Mutating a nanobody against a DUF4127 family protein

The surface that this nanobody covered lay on a DUF4127 family protein from Actinomycetes. It consisted of two helical stretches and their neighboring loops, with a hydrophobic patch beside several acidic side chains. All structures and changes in binding described here were computed, not measured.

Target sequence: METDPDTVVPRRLSEGLHGATLLTLHCDAGRPGKPFGANVVTRLGEAGLLGHVLWSTSCAPRDVDADVFRDLRDSGLYLVRLELDGIAGDAARLRELVVVVHSLRQLGLLVTYDLDLFDGRLRENLVVLRTIVADGTIPAVFRCGPVAGPLWLQRFRDDLVGAVAGYLELSGQLADAWADVIVGERLLRGLKGVAAHRIALQRLTLRVNLELLDLVGDSLRDHELHGRTPLLAAELIGPRVDCLTDSMLALRNRFLSVNAASLPAGRIRR

Starting nanobody, numbered sequentially along the chain rather than by an antibody scheme: QVQLVETGGGLVQPGGSLRLSCTASGFTFSTGFMTWYRQAPGKQRELVAVIFLHKGITNYTDSVRGRFTISRDNTKNMVYLQMNSLKPEDTAVYYCNVYRDDSWGQGTQVTVSS

Predicted starting complex, target first:
């Protein structure tokens, strides 16, 4: 089933509940075919999986129609990865993105995105990121891709990569934590402490987002003022990331412990 | 509770045509999607076609693409399956379904015999 870009193959979900094994089938559908995910639903039906698996998809913001995506959610869609190429510097497209992200969240879908921070418009990409991640339900992530621009920007990118690596790894772990909640809610009944856990997870995510994006912004400002690398406080970054990571692990472990009877056997860890 | 009634099946020669109808009640025809499945003797139900009711977006399994057309009339709460160029392999009981899981009608038999 992998010979067609719209073909889905059931895969075991990652160990998103941190050491707990959820033996759930998951399919990454990639970009939905036209029209808007009808191919995915058809392929799941052909495989006898419709109603039995959760799936994820990638799309441009303009491909999102709330009524269609509600139907896709009901078919098993749980995660949307938004393709953000070309959005920076276009106020109308940014406003559209905000509406799209809000619509997807109102449907109970997880949202993530793919963005190359250095794809031509660094400052505008930072505005896009801050807008998307403002409420703490979406971890801040980005790629530091190749720079086709002035030499100072290439050096800035190279210096920044090392400085942000820990935060980006933590953002990935936060995305896994969010997926655990949504997958658990969709597959398990009677989870305990969900509302409090979501609030705590949202607060932690927002803090990590702000620290990461402030690191980038402050490093850029420092470069403009002094012509130097973005790592002015590099020795403090590692310990801070470790502290935030410990907080995330403690939060997830407490949630797993409270819900141990509702989870697959064997994987409650500290 | 959704109630589904399929009609329009029958016996037809290869290359012939049939139009199936699905009437749904107890269901709001403004959102969601509906599907046609078919089940040949001794086989599991298999998907034939899907329609998203709000926008009328459609898709088909490869074996029927270009021969079958799914459509709907939201004012009559009806979904149709126009089947052209029928083949013996299309012989099955055809079911419409609102969602994948619990809402099944009695189906309608389509027999294509050479």
């Amino acid at each position: 089933m992998e010979t067609d870009p719209d073909t889905v193959v059931p895969r075991r979900l990652s160990e998103g509940l941190h050491g707990a094994t959820l033996l759930t089938l998951h399919c990454d559908a990639g970009r939905p075919g036209k029209p808007f995910g009808a191919n995915v639903v058809t392929r799941l039906g052909e495989a006898g999986l419709l109603g039995h698996v959760l799936w994820s998809t990638s799309c441009a913001p303009r491909d999102v129609d709330a009524d269609v995506f509600r139907d896709l959610r009901d078919s098993g869609l749980y995660l949307v990865r938004l393709e953000l190429d070309g959005i920076a510097g276009d106020a109308a497209r940014l406003r559209e993105l905000v509406v799209v992200v809000h619509s997807l969240r109102q449907l109970g879908l997880l949202v993530t995105y793919d963005l190359d921070l250095f794809d031509g418009r660094l400052r505008e990409n930072l505005v896009v990121l801050r807008t998307i991640v403002a409420d703490g339900t979406i971890p801040a992530v980005f790629r530091c891709g190749p720079v086709a621009g002035p030499l100072w920007l290439q050096r800035f990118r190279d210096d920044l990569v090392g400085a942000v690596a820990g935060y980006l790894e933590l953002s990935g772990q936060l995305a896994d934590a969010w997926a655990d909640v949504i997958v658990g809610e969709r597959l398990l009944r009677g989870l305990k402490g969900v509302a409090a856990h979501r609030i705590a997870l949202q607060r932690l995510t927002l803090r990590v987002n702000l620290e990461l994006l402030d690191l980038v912004g402050d490093s850029l400002r420092d470069h403009e003022l002094h012509g130097r690398t973005p790592l002015l406080a590099a020795e403090l970054i590692g310990p801070r990331v470790d502290c935030l990571t410990d907080s995330m692990l403690a939060l997830r472990n407490r949630f797993l412990s409270v819900n141990a009877a509702s989870l697959p056997a064997g994987r409650i860890r500290r | 509770q959704v109630q589904l009634v399929e009609t329009g099946g029958g016996l037809v020669q290869p290359g012939g045509s049939l139009r199936l109808s699905c009437t749904a009640s107890g269901f709001t025809f403004s959102t969601g999607f509906m599907t046609w499945y078919r089940q040949a003797p001794g086989k599991q139900r298999e998907l034939v076609a899907v329609i998203f009711l709000h926008k009328g977006i459609t898709n088909y399994t490869d074996s029927v693409r270009g021969r079958f057309t799914i459509s709907r009339d939201n004012t009559k709460n009806m979904v149709y399956l126009q089947m052209n160029s029928l083949k013996p392999e299309d012989t099955a009981v055809y079911y419409c379904n609102v969602y994948r899981d619990d809402s099944w009608g009695q189906g309608t038999q389509v027999t294509v015999s050479s």

In the starting model, binder F52 rested against target A38, V41, D71 and L72, and binder F33 against target V41, L50 and S75. On the acidic side, the binder's G32 backbone, H54 and K55 paired with target D71, D67 and D65, respectively. Binder N59 hydrogen-bonded to target N39 and T42. Each trial mutated the best design so far and was judged against it.

Trial 1 made H54K and T58W in CDR2. After these mutations, the predicted affinity was lower, and both were dropped. H54 had hydrogen-bonded to target D67, while T58 had only grazed target P35 and A38. The variant could not be placed reliably on the target, so the cause remained unclear. Putting a lysine near an aspartate had not been enough to make the pair an improvement.

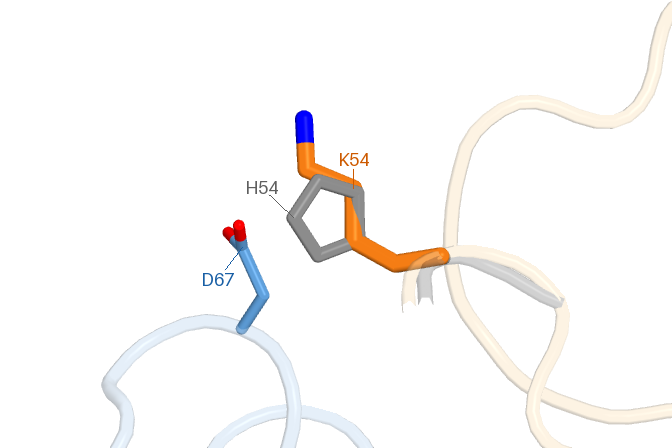
H54K laid onto the earlier pose beside target D67, with the old side chain gray, the new one orange and target residues blue. Here and below, any dashes link polar atoms that lie close in one sampled model; the description keeps to bonds found in a majority of the models.

Trial 2 combined F33Q in CDR1, I57P in CDR2 and R100E in CDR3, and the predicted call was far worse. F33 had covered hydrophobic target residues, I57 had leaned on target P35, and R100 had brushed target G51. No dependable pose emerged. A polar glutamine, a backbone-restricting proline or the reversed charge could each have been responsible.

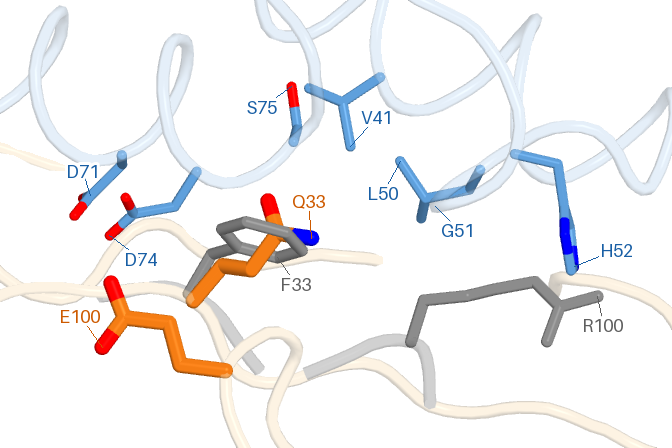
F33Q and R100E laid onto the earlier pose, near target V41, L50, G51 and S75.

Trial 3 was the CDR2 mutation F52Y, and predicted binding was greatly weakened relative to the best design so far. The phenylalanine had nestled among target A38, V41, D71 and L72, whereas tyrosine gave no convincing complex. The only addition was a hydroxyl, which suggested that this largely nonpolar site lacked either room or a hydrogen-bond partner for it.

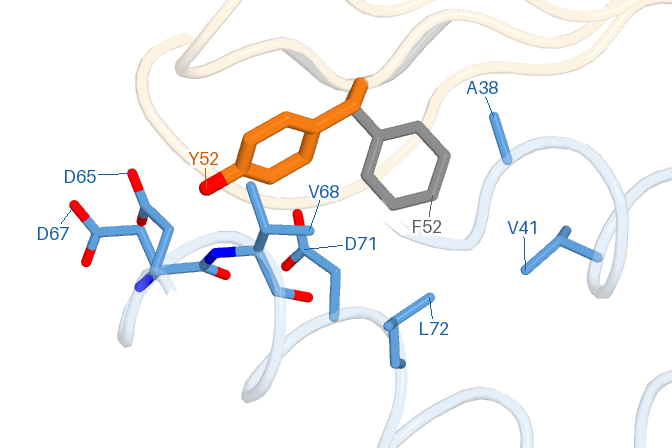
F52Y laid onto the earlier pose, among target A38, V41, D71 and L72.

Trial 4 introduced T31F, H54V and K55F. Here the mutations lowered predicted binding sharply, and the pose became uncertain. T31 had made only light contact with target R70 and D71, but H54 had hydrogen-bonded to target D67 and K55 had formed a salt bridge with target D65. Nonpolar side chains can make neither bond, a plausible reason for the loss.

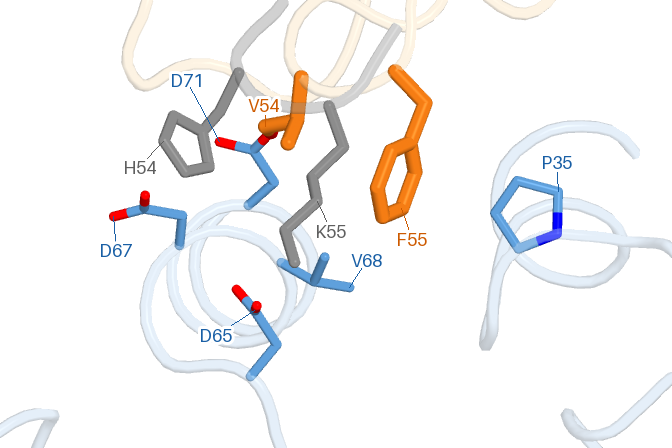
K55F and H54V with target P35, D65, D67, V68 and D71.

Trial 5 made T31S, H54S and R100K. After these mutations, the predicted affinity was higher, and all three were carried forward. S31 now lay against target R70 and hydrogen-bonded to target D74. S54 bonded to the backbone of target D67 and also to target D71, while K100 only skimmed target G51, as arginine had.

Small hydroxyl side chains seemed to fit closely against the acidic helix, although no mutation could be credited alone. The gain came even though binder F33 lost contact with target V41 and binder R65 approached the like-charged target K34.

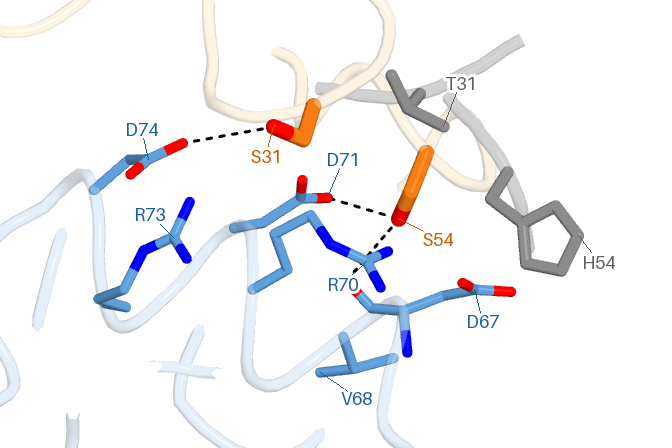
H54S and T31S with target D67, R70, D71 and D74.

Trial 6 combined F52I, S54R and Y99N, for a predicted call of far worse. It replaced the ring on the hydrophobic patch, the serine bonded to target D67 and D71, and a CDR3 tyrosine resting on target D74. With no trustworthy pose for the variant, lost packing and crowding by the long arginine both remained possible explanations.

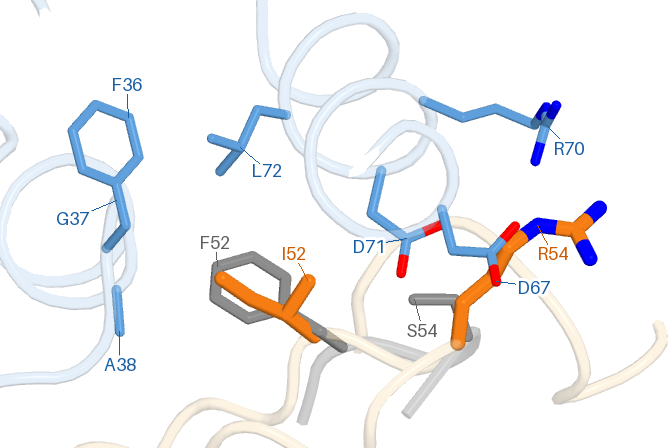
F52I and S54R with target A38, D67, D71 and L72.

Trial 7 brought the CDR3 mutations D101E and D102S, and modelled binding improved over the best design so far. Both were kept. Neither position had a steady contact with the target before or after, so the contacts did not explain the gain. Removing a negative charge may have helped against an acidic surface, but that was conjecture.

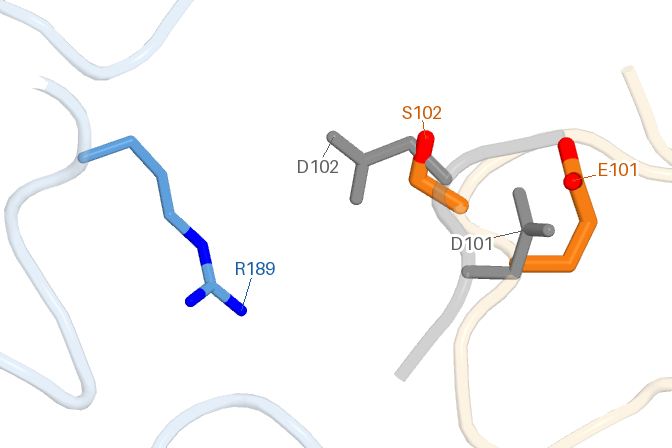
D101E and D102S with target R189.

Trial 8 tested G32Y in CDR1. Here the mutation kept predicted binding about steady, and glycine stayed. Its backbone hydrogen bond to target D71 gave way to tyrosine packing against target D74. Binder Y99 gained contact with target G51 and G76, while binder S31 lost its contact with target R70. The gains and losses appeared to cancel.

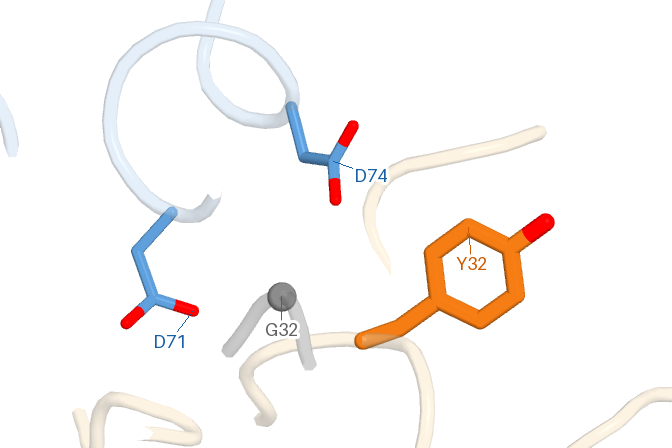
G32Y with target D71 and D74.

Trial 9 made S31G, F52Y and Y99R. Afterward, the predicted affinity was far lower, and the model did not settle on a binding mode. S31 had touched target R70, F52 the hydrophobic patch, and Y99 target D74. F52Y had already caused a large loss alone and may have sufficed again, so little could be learned about its companions.

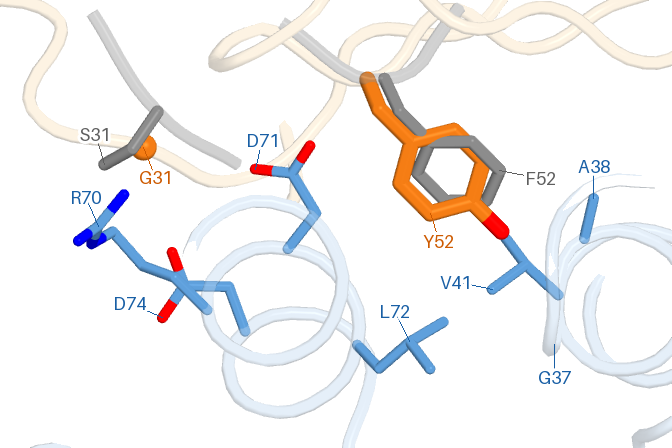
F52Y and S31G with target A38, V41, R70, D71 and L72.

Trial 10 combined S31Q, S54N and N59Y, and the prediction came out worse. Q31 left target R70 and only grazed target D74, and N54 rested on target R70 without serine's bonds to target D67 and D71. In CDR2, N59 had been hydrogen-bonding to target T42 and the backbone of A38; Y59 instead lay against target P35, A38 and V41. The nanobody shifted, and binder G32 lost its bond to target D71. New packing apparently did not repay the lost hydrogen bonds.

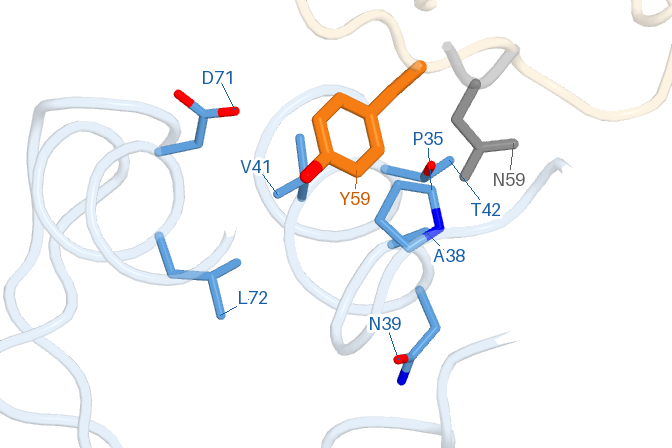
N59Y with target P35, A38, V41 and T42.

Trial 11 carried the mutations G32I, N59G and Y99T, and computed binding fell far below that of the best design so far. No reliable complex was found. G32 had bonded to target D71 and Y99 had rested on target D74, while N59 had bonded to target A38 and T42. Glycine has no side chain to replace that amide, making N59G a reasonable suspect, though not an isolated one.

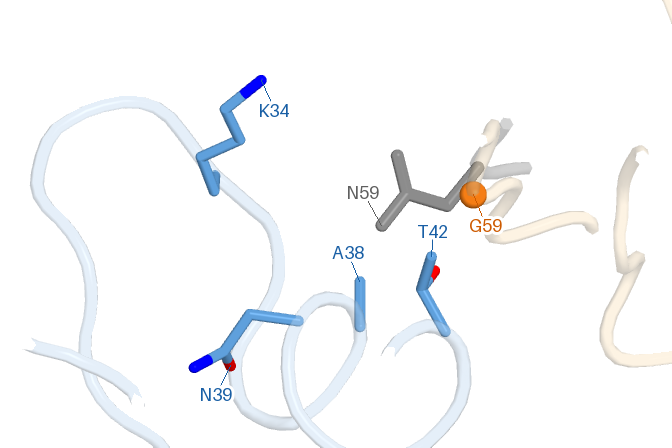
N59G with target K34, A38, N39 and T42.

Trial 12 tested N59M alone. Here the mutation lowered predicted binding greatly and left the pose unresolved. Methionine is longer than asparagine and cannot reproduce its hydrogen bonds to target A38 and T42. Together with the tyrosine and glycine variants, this pointed to a need for a compact polar side chain.

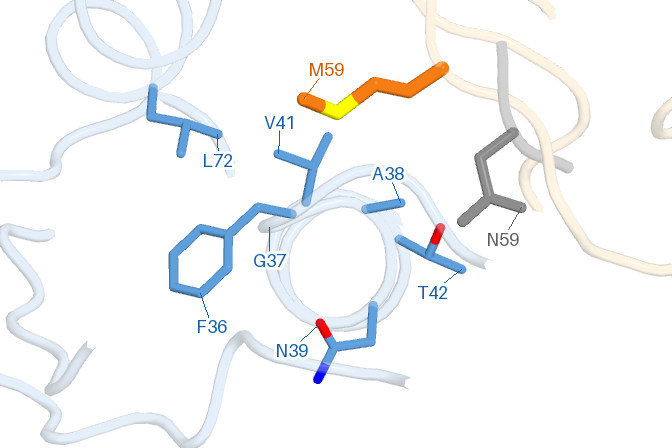
N59M with target A38, N39, V41 and T42.

Trial 13 made V50T in CDR2. After this mutation, the expected affinity was far lower, with no credible pose. V50 had only brushed target V41 and T42, so its contacts hardly accounted for the size of the loss. Threonine has nearly the shape of valine but trades a methyl for a hydroxyl, which may have been costly to bury beside target V41.

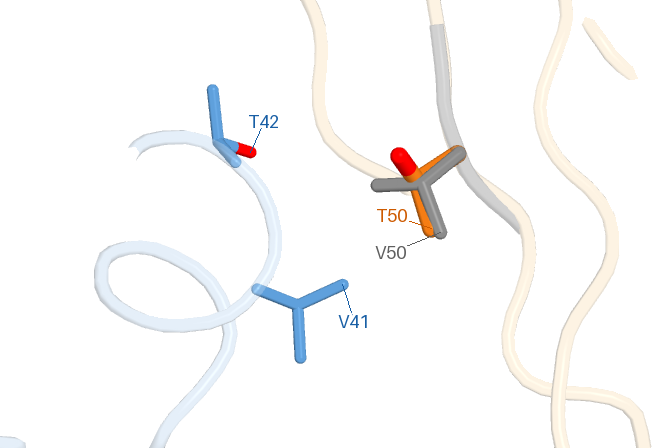
V50T with target V41 and T42.

Trial 14 was F33I in CDR1, and the predicted call was better. F33 had been resting on target L50 and S75, whereas I33 met target V41, D71 and S75. Binder F52 also gained contact with target V68. The smaller, branched side chain remained hydrophobic and probably let this part of the nanobody seat more snugly. The mutation was kept.

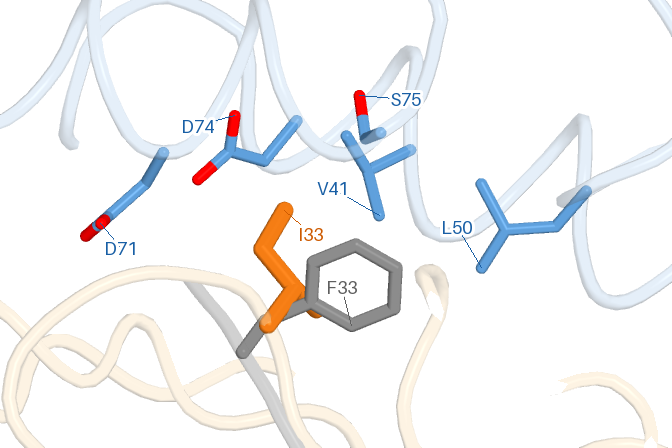
F33I with target V41, L50, D71 and S75.

Trial 15 brought the mutations S31F, F52M and S54V, and predicted binding weakened relative to the best design so far. F31 made only glancing contacts where serine had packed against target R70. M52 still reached target A38, D71 and L72, but no longer V41 or V68. V54 kept its backbone hydrogen bond to target D71 and lost serine's other hydrogen bonds. Thinner coverage of the patch and the missing hydroxyls could both have contributed.

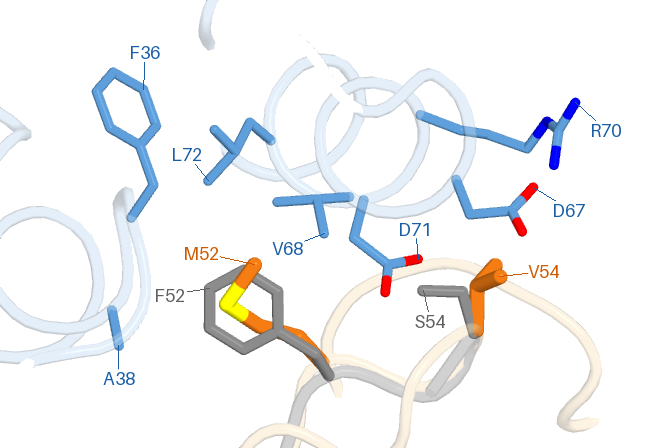
F52M and S54V with target A38, D67, V68, D71 and L72.

Trial 16 tested Y99V in CDR3. Here the mutation raised predicted binding and was kept. Tyrosine had spread over target G51, D74, S75 and G76, while valine sat against target L50 and S75. Binder I57 gained contact with target V68, and binder I33 lost contact with target S75. A compact nonpolar group seemed to suit the target's leucine. Asparagine, arginine and threonine at this position had all appeared in far worse variants, though always with other mutations.

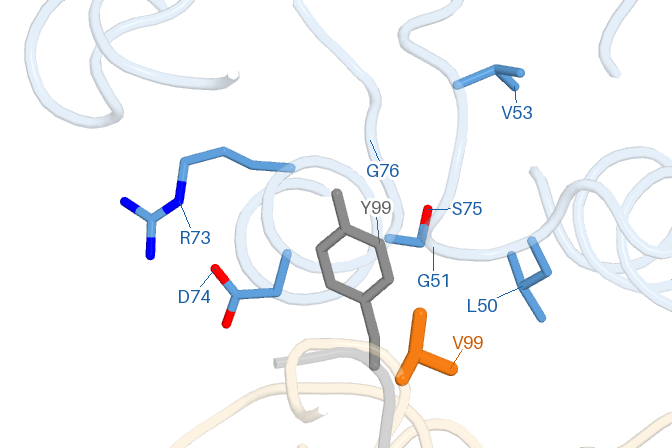
Y99V with target L50, G51, D74, S75 and G76.

The best design overall carried T31S, F33I, H54S, Y99V, R100K, D101E and D102S. It was predicted to bind far better than the starting nanobody, and its interface was modelled with confidence.

Final sequence: QVQLVETGGGLVQPGGSLRLSCTASGFTFSSGIMTWYRQAPGKQRELVAVIFLSKGITNYTDSVRGRFTISRDNTKNMVYLQMNSLKPEDTAVYYCNVVKESSWGQGTQVTVSS

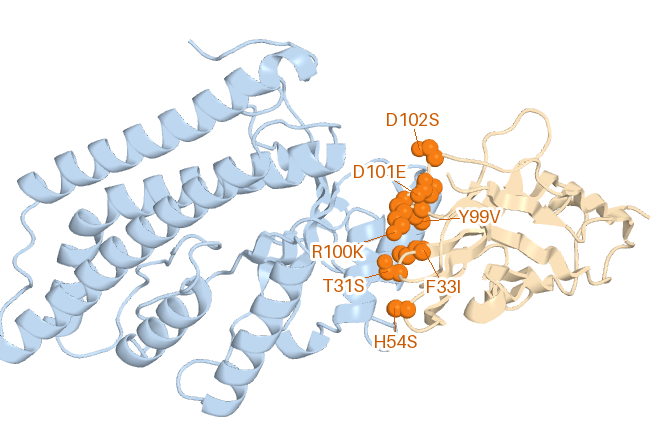
The final complex, with the target pale blue, the binder pale orange and the side chains that differ from the start as orange spheres.

Against this target, the predictions favored a hydrophobic center on the binder: phenylalanine at 52 against target A38, V41, V68 and L72, supported by the aliphatic I33 and V50 on target V41 and V99 on target L50. Around it they favored compact hydrogen-bonding residues, with asparagine at 59 for target A38 and T42, and serines at 31 and 54, adopted together, for target D67, D71 and D74. In the final model, the binder's backbone at 32, 53 and 54 also bonded to target D71, and binder K55 and K100 formed salt bridges with target D65 and D74.

The predictions argued most clearly against adding a hydroxyl at binder position 50 or 52 and against replacing the amide at 59. Less directly, they disfavored swapping the polar residues at 54 and 55 for nonpolar ones, or putting a long basic side chain at 54. At 33 and 99, they preferred a smaller, branched hydrophobic side chain to an aromatic ring.